# Residue replacements in a minibinder against an HTH LytTR-type domain-containing protein

Target, the HTH LytTR-type domain-containing protein from Enterobacterales: MAESGFISLELSRSQAPVTISKTAILFAEADNDTPESTHLHCVGGITHTVNGVFNDIAELLPRFIKTHRRDNGQPAVAIHDWNVSYIEKGNDASAVVYFTESGSSITVRESYEDIIAKFHAL

Starting 65-residue minibinder: MSEEQYIALSQLNQGYTRIFSPIRQSVKRRYPGLSAEERARILREEAAEPTARYKAQLALIRAAA

Co-folded model of the target and the binder:
């Protein structure tokens, strides 16, 4: 199946259309306090908050690895493996995912062993 | 957050998706001539009860720590 490298969504605040390159997305993040919206954390420190519940947005991102962030209220995240540089074991059944963008990382609430198994299964 | 809290949050998010997404699609279908901002207002009104129930359940999950 030919799949576009872009997704077209609506920004939550303005309702304006936005078209986003999937390779520009480091990770998508649920907003548990605003569940109708999803945050797309992109390269360059840019975050797009878009209309759509996380589970629907994650279905548009099939190669993204699903897990939970340890901080920020432990929301569900979908991580683009394309933008991951390396993963380290963290404390207390956690792992730190470092992105190819320098200085960017997230800590996930999933053991190192479990998260690397997900990345290897892609 | 405990393993039980993670499972409960995942189930809550799945349940909300099943309720909210059809409402959003229905609003889009019923009001194609309105602005995106006006459809968003209608969606907030029609989804108000399920969204309020979601937030109440989230608070219970967080308090169970």

The site consisted largely of loops. The binder's N-terminal end lay against target H68, Q74 and R109, and helix 1 continued across target P35, V53, N55 and D56. Binder helix 2 reached target Q15 and the loop carrying N32, D33 and P35. All structures and binding effects described here were predicted by computer, and none was measured in a lab.

## 1. N13Y

The first mutant put tyrosine in place of N13 on binder helix 1, which only grazed target N32 and N55. The modelled interaction got much stronger, and this became the current lead.

Y13 rested against target A30, P35 and F54 and hydrogen-bonded to the F54 backbone. The ring probably covered a nonpolar patch that asparagine was too small and polar to use.

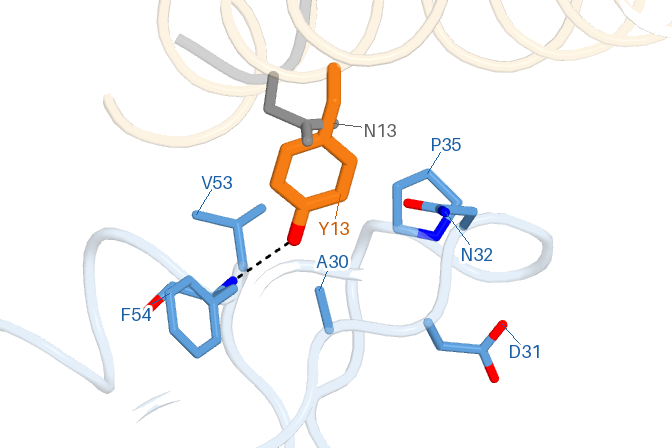
N13Y is shown with the old side chain in gray, the new one in orange, and target A30, D31, N32, P35, V53 and F54 in blue. The close-ups each come from a single predicted structure, whose polar contacts are dashed; a bond that most other predictions lack is treated as absent in the text.

## 2. L58Y

Binder L58, on helix 2 and in marginal contact with target N32 and D33, was changed to tyrosine. The predicted effect was strongly negative, so leucine stayed.

The mutant could not be placed reliably on the target. The larger ring may have crowded the loop, but there were no trustworthy contacts to confirm that.

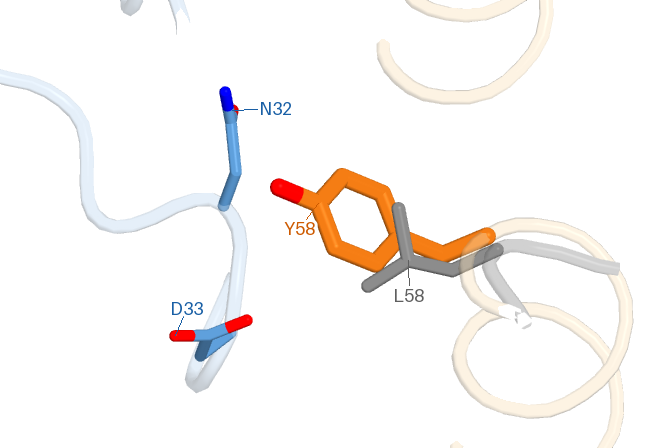
L58Y is shown beside target N32 and D33.

## 3. Y6R

Arginine replaced Y6 on binder helix 1, which lay against target H68, Q74 and R109 and hydrogen-bonded to H68. This was computed to be unfavorable and was dropped.

R6 touched only target R109, bringing like charges close together. Repulsion and the loss of the ring's broader packing probably both contributed.

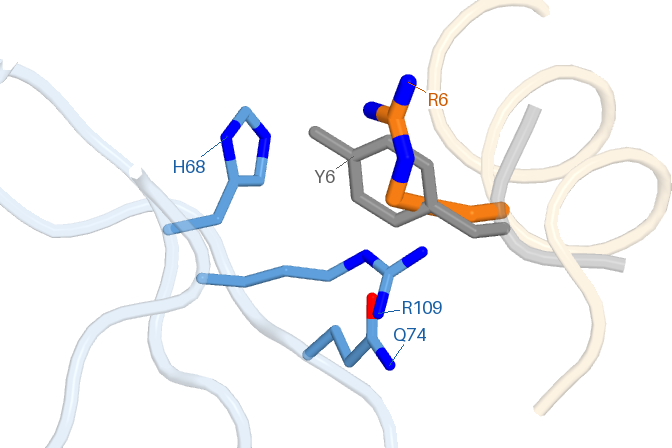
Y6R is shown with target H68, Q74 and R109.

## 4. L9Q + E37V

This mutant changed binder L9, which touched target N32 from helix 1, and binder E37, which touched target Q15 from helix 2. The predicted effect was positive, and both replacements entered the current lead.

Q9 still met target N32 and added a hydrogen bond to the target G73 backbone, while V37 stayed against target Q15. An amide plausibly suits these polar loops better than leucine, but neither replacement was tested alone, so the credit cannot be assigned.

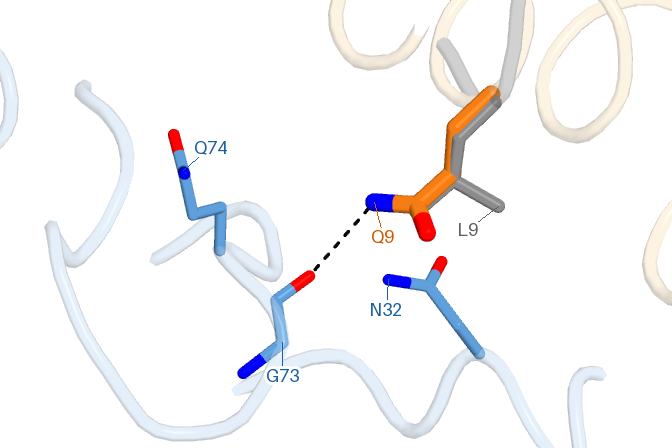
L9Q is shown among target N32, G73 and Q74.

## 5. E3D

Binder E3, early in helix 1, formed a salt bridge with target R109 and was shortened to aspartate. The modelled interaction was essentially unchanged, and the current lead kept E3.

D3 made the same salt bridge, suggesting that either length of acidic side chain can reach the flexible arginine.

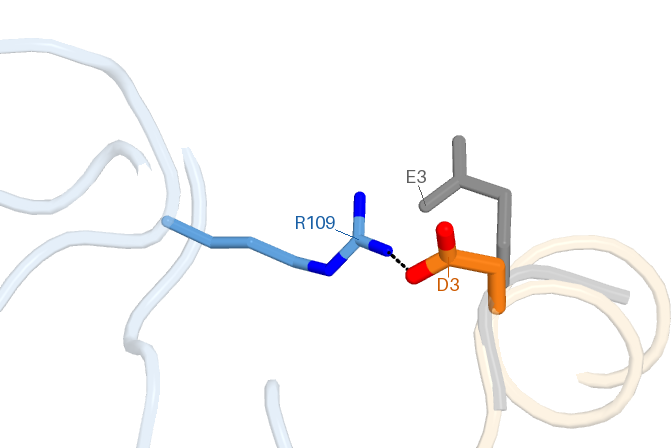
E3D is shown next to target R109.

## 6. L58F

Phenylalanine was tried at binder L58, at the fringe of target N32 and D33. It was computed to be highly unfavorable and was not kept.

F58 made fuller contact with both loop residues. Elsewhere, binder T17 gained packing against target N55, and binder R24 lost it with target N51. Accommodating the ring may have disturbed the fit along helix 1.

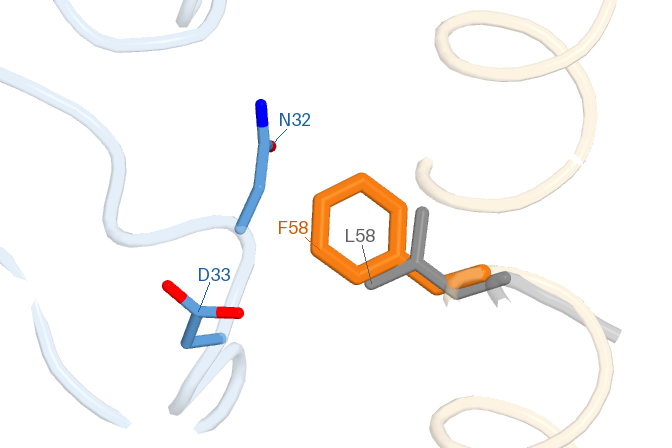
L58F is shown with target N32 and D33.

## 7. Y13A

Binder Y13, which covered target P35 and F54 and bonded to the F54 backbone, was cut back to alanine. The modelled interaction became far weaker, and tyrosine was retained.

A13 merely brushed target N55, and binder Q14 lost its hydrogen bond to that residue. Binder Y16 and T17 picked up contacts with target V53 and N55, respectively, but these apparently could not make up for the missing ring and its backbone bond.

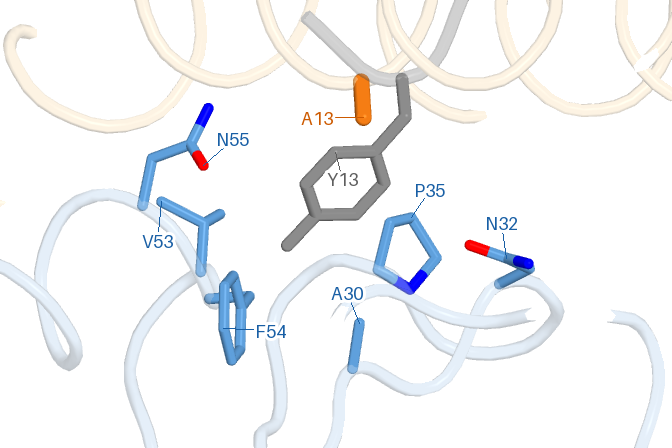
Y13A is shown with target A30, N32, P35, V53, F54 and N55.

## 8. R62S

Near the end of binder helix 2, R62 formed a salt bridge with target D33. Replacing it with serine had a large negative predicted effect, leaving the current lead as it was.

S62 made no lasting contact with the target. Serine is short and neutral, so losing the charge pair is the likely explanation.

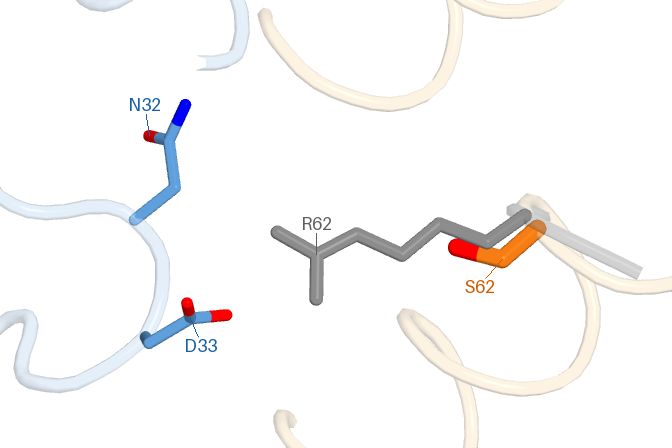
R62S is shown near target N32 and D33.

## 9. Y13N

This mutant restored the original asparagine at binder Y13, whose ring sat on target P35 and F54. The reversion was computed to be very unfavorable and was discarded.

No dependable binding arrangement emerged. Together with the alanine result, this suggested that the tyrosine anchored the binder even with Q9 and V37 present.

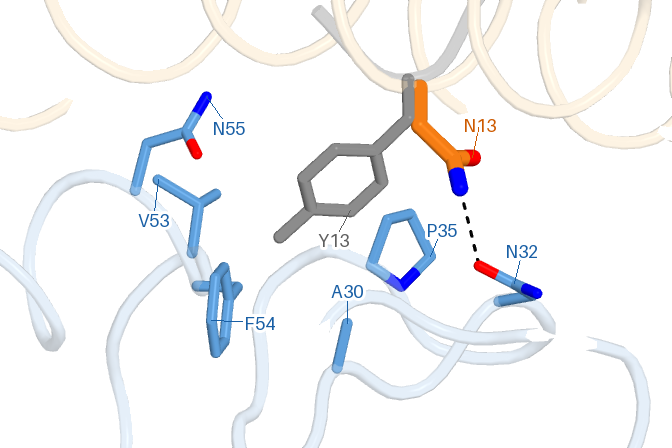
Y13N is shown among target A30, N32, P35, V53, F54 and N55.

## 10. Y54T

Threonine replaced Y54 on binder helix 2, which leaned on target N32 and P35 and hydrogen-bonded to the N32 backbone. The modelled interaction weakened sharply, so Y54 stayed.

T54 reached only target P35. Binder Q9 lost its contacts with target N32 and G73. Binder Y13 traded its bond to the target F54 backbone for bonds to N32 and the D31 backbone, and also touched target V53. The long tyrosine at position 54 may therefore help hold neighboring interactions in place.

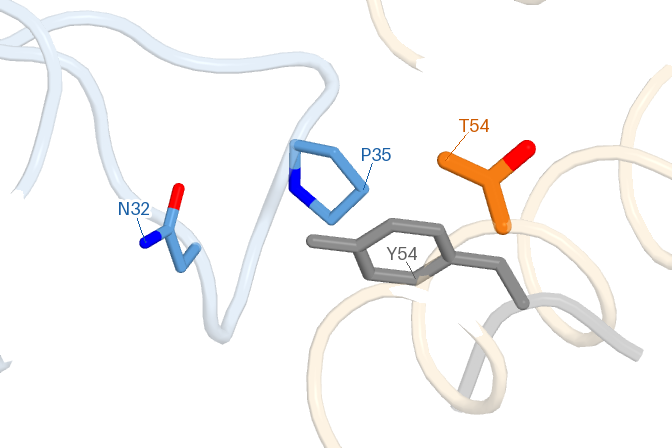
Y54T is shown with target N32 and P35.

## 11. A40Y

Binder A40, a small helix 2 residue resting against target Q15, was enlarged to tyrosine. The predicted effect was negative, and alanine was kept.

Y40 still touched target Q15 and also reached target N51. The contacts alone do not explain the loss.

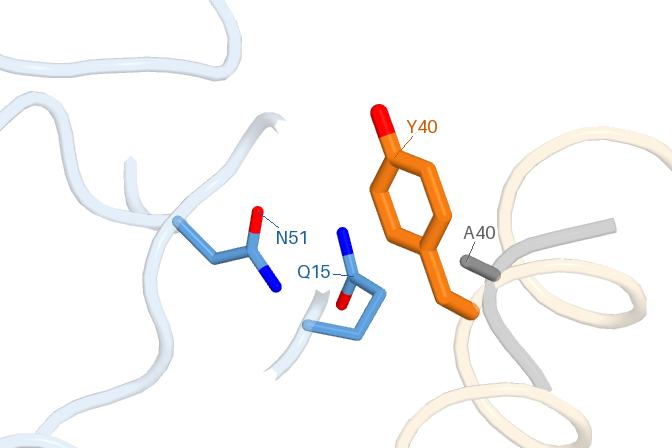
A40Y is shown beside target Q15 and N51.

## 12. L58G

Glycine removed the side chain of binder L58, which only skimmed target N32 and D33. This was computed to be strongly unfavorable and was not carried forward.

G58 had no stable target contact. Binder Q9 lost its bond to target G73, although binder Y16 gained packing with target V53 and binder T17 a hydrogen bond to target N55. Glycine tends to destabilize helices, so leucine may support the binder's shape without the bulk of a ring.

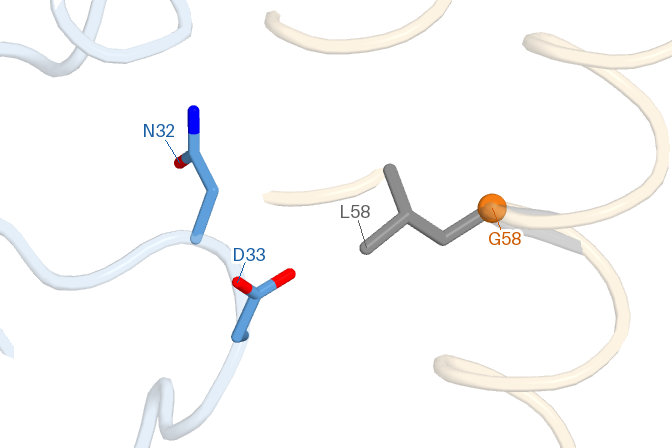
L58G is shown near target N32 and D33.

## 13. Y6Q + S21R

Both replacements were on binder helix 1, where Y6 contacted target H68, Q74 and R109, and S21 hydrogen-bonded to target D56. Their predicted effect was strongly negative, and neither was kept.

The binder shifted on the target. Q6 lay against target D71, G73 and Q74 and bonded to the N72 and G73 backbones, while binder R21 found no steady partner. Binder S10 gained bonds to target Q74 and R109, but binder M1's packing, E3's salt bridge and Q9's backbone bond were lost. Removing the ring may have unseated this end, though S21R could also have contributed.

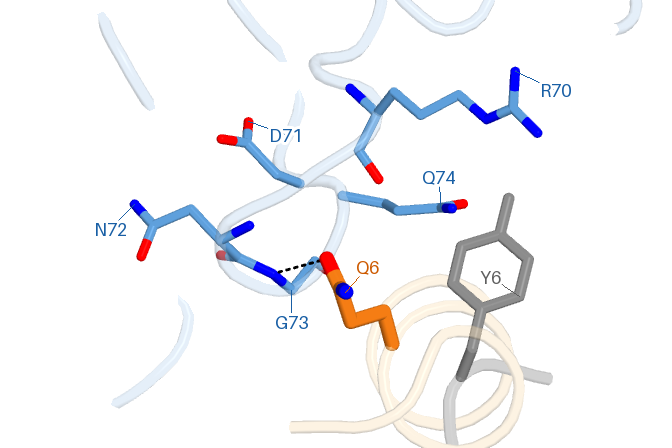
Y6Q is shown with target R70, D71, N72, G73 and Q74, with the old binder laid onto the new pose.

## 14. M1Q + L58W

Glutamine replaced binder M1, which touched target G73 and Q74 from the N-terminal loop, and tryptophan replaced binder L58, at the edge of target N32 and D33. The modelled interaction got much weaker, and the pair was dropped.

Q1 touched and hydrogen-bonded to target Q74. W58 pressed against target N32 and D33, bonding to D33 and the N32 backbone, while binder Q9 switched its hydrogen bond from target G73 to N32. The result fit the earlier trouble with rings at position 58, but M1Q's share is unknown.

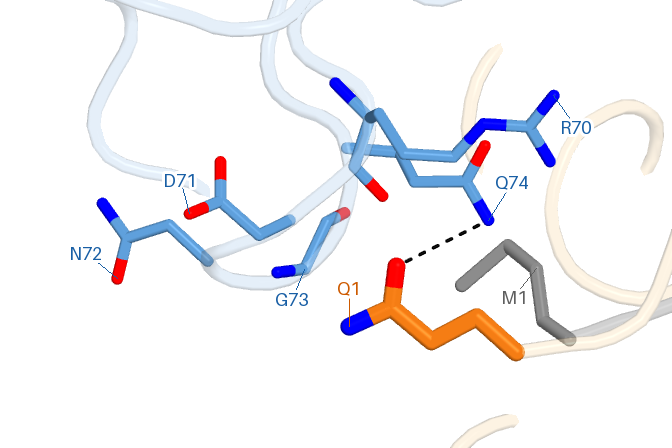
M1Q is shown beside target R70, D71, N72, G73 and Q74.

## 15. Y6K

Lysine took the place of binder Y6 against target H68, Q74 and R109. It was computed to be highly unfavorable, so the current lead stood.

The binder moved, leaving K6 against target G73. Binder M1 lost target Q74, binder E3 lost target R109, and binder Q9 bonded to target N32 and D33 instead of G73. A flexible positive side chain again seemed a poor substitute for a ring beside the target's arginine.

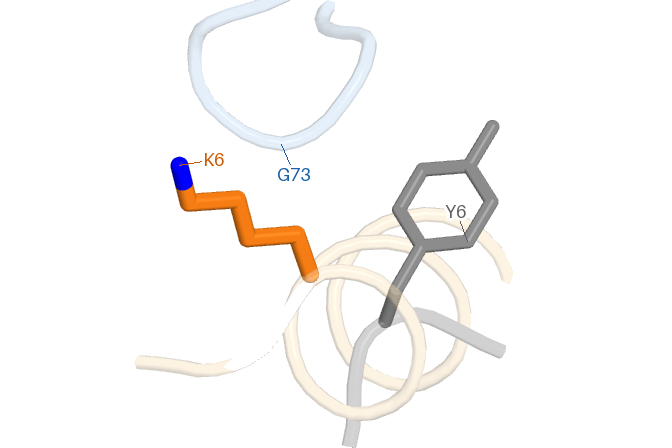
Y6K is shown near target G73, with the old binder superimposed on the new pose.

## 16. Y6F

Phenylalanine removed just the hydroxyl from binder Y6, which hydrogen-bonded to target H68 and sat against H68, Q74 and R109. The modelled interaction got stronger, making this the current lead.

F6 kept the same packing partners without the hydrogen bond. The ring thus appeared to be the useful part, and the hydroxyl's bond may not have repaid the cost of shedding water.

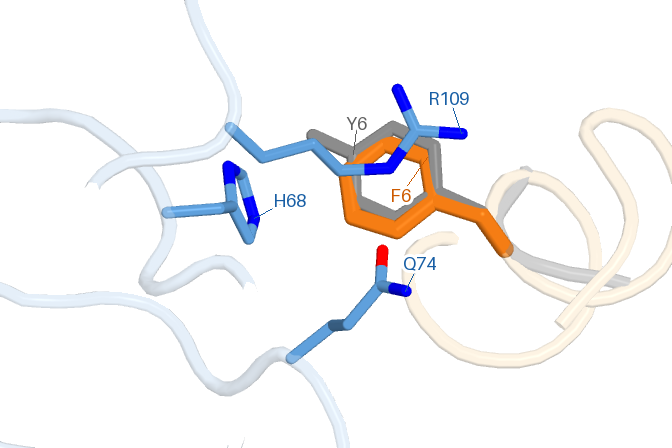
Y6F is shown with target H68, Q74 and R109.

## 17. Y54W

Binder Y54, lying on target N32 and P35 and bonded to the N32 backbone, was changed to tryptophan. The predicted effect was large and negative, and tyrosine remained.

W54 contacted target N32, D33 and P35 but lacked the backbone hydrogen bond. Threonine had lost that bond too, suggesting that this position depends on tyrosine's shape and hydroxyl placement.

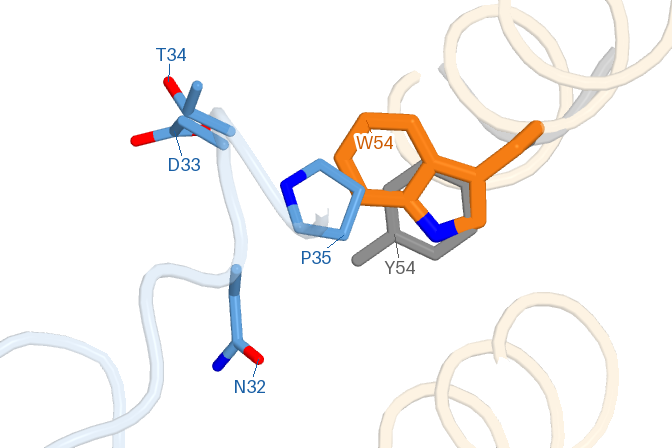
Y54W is shown with target N32, D33, T34 and P35.

## What the predictions favor

The best design overall carried Y6F + L9Q + N13Y + E37V. Its interface was confidently modelled, and its predicted interaction was much stronger than that of the starting design.

Final sequence: MSEEQFIAQSQLYQGYTRIFSPIRQSVKRRYPGLSAVERARILREEAAEPTARYKAQLALIRAAA

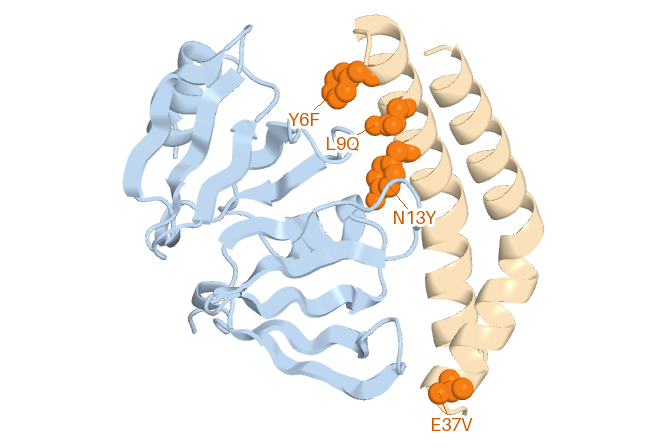
The whole final complex is shown with the target in pale blue, the binder in pale orange, and side chains that differ from the start as orange spheres.

The predictions favor an interface built on specific aromatic side chains: binder Y13 over target A30, P35 and F54, binder Y54 against target N32 and P35, and binder F6 against target H68, Q74 and R109. Both tyrosines hydrogen-bond to the target backbone, whereas position 6 does better without a hydroxyl.

Around these, the models favor arginine at binder position 62 opposite target D33, and accept either acid at position 3 opposite target R109. Leucine was the best residue tried at binder position 58, despite its slight contact. Binder Q9 and V37 are supported only as a pair.

The predictions argue against positive charge at binder position 6, small residues at 13, threonine or tryptophan at 54, aromatics or glycine at 58, and tyrosine at 40. At positions 40, 54 and 58, larger side chains touched more of the target yet weakened the modelled interaction, so added contact alone was a poor guide to a better design.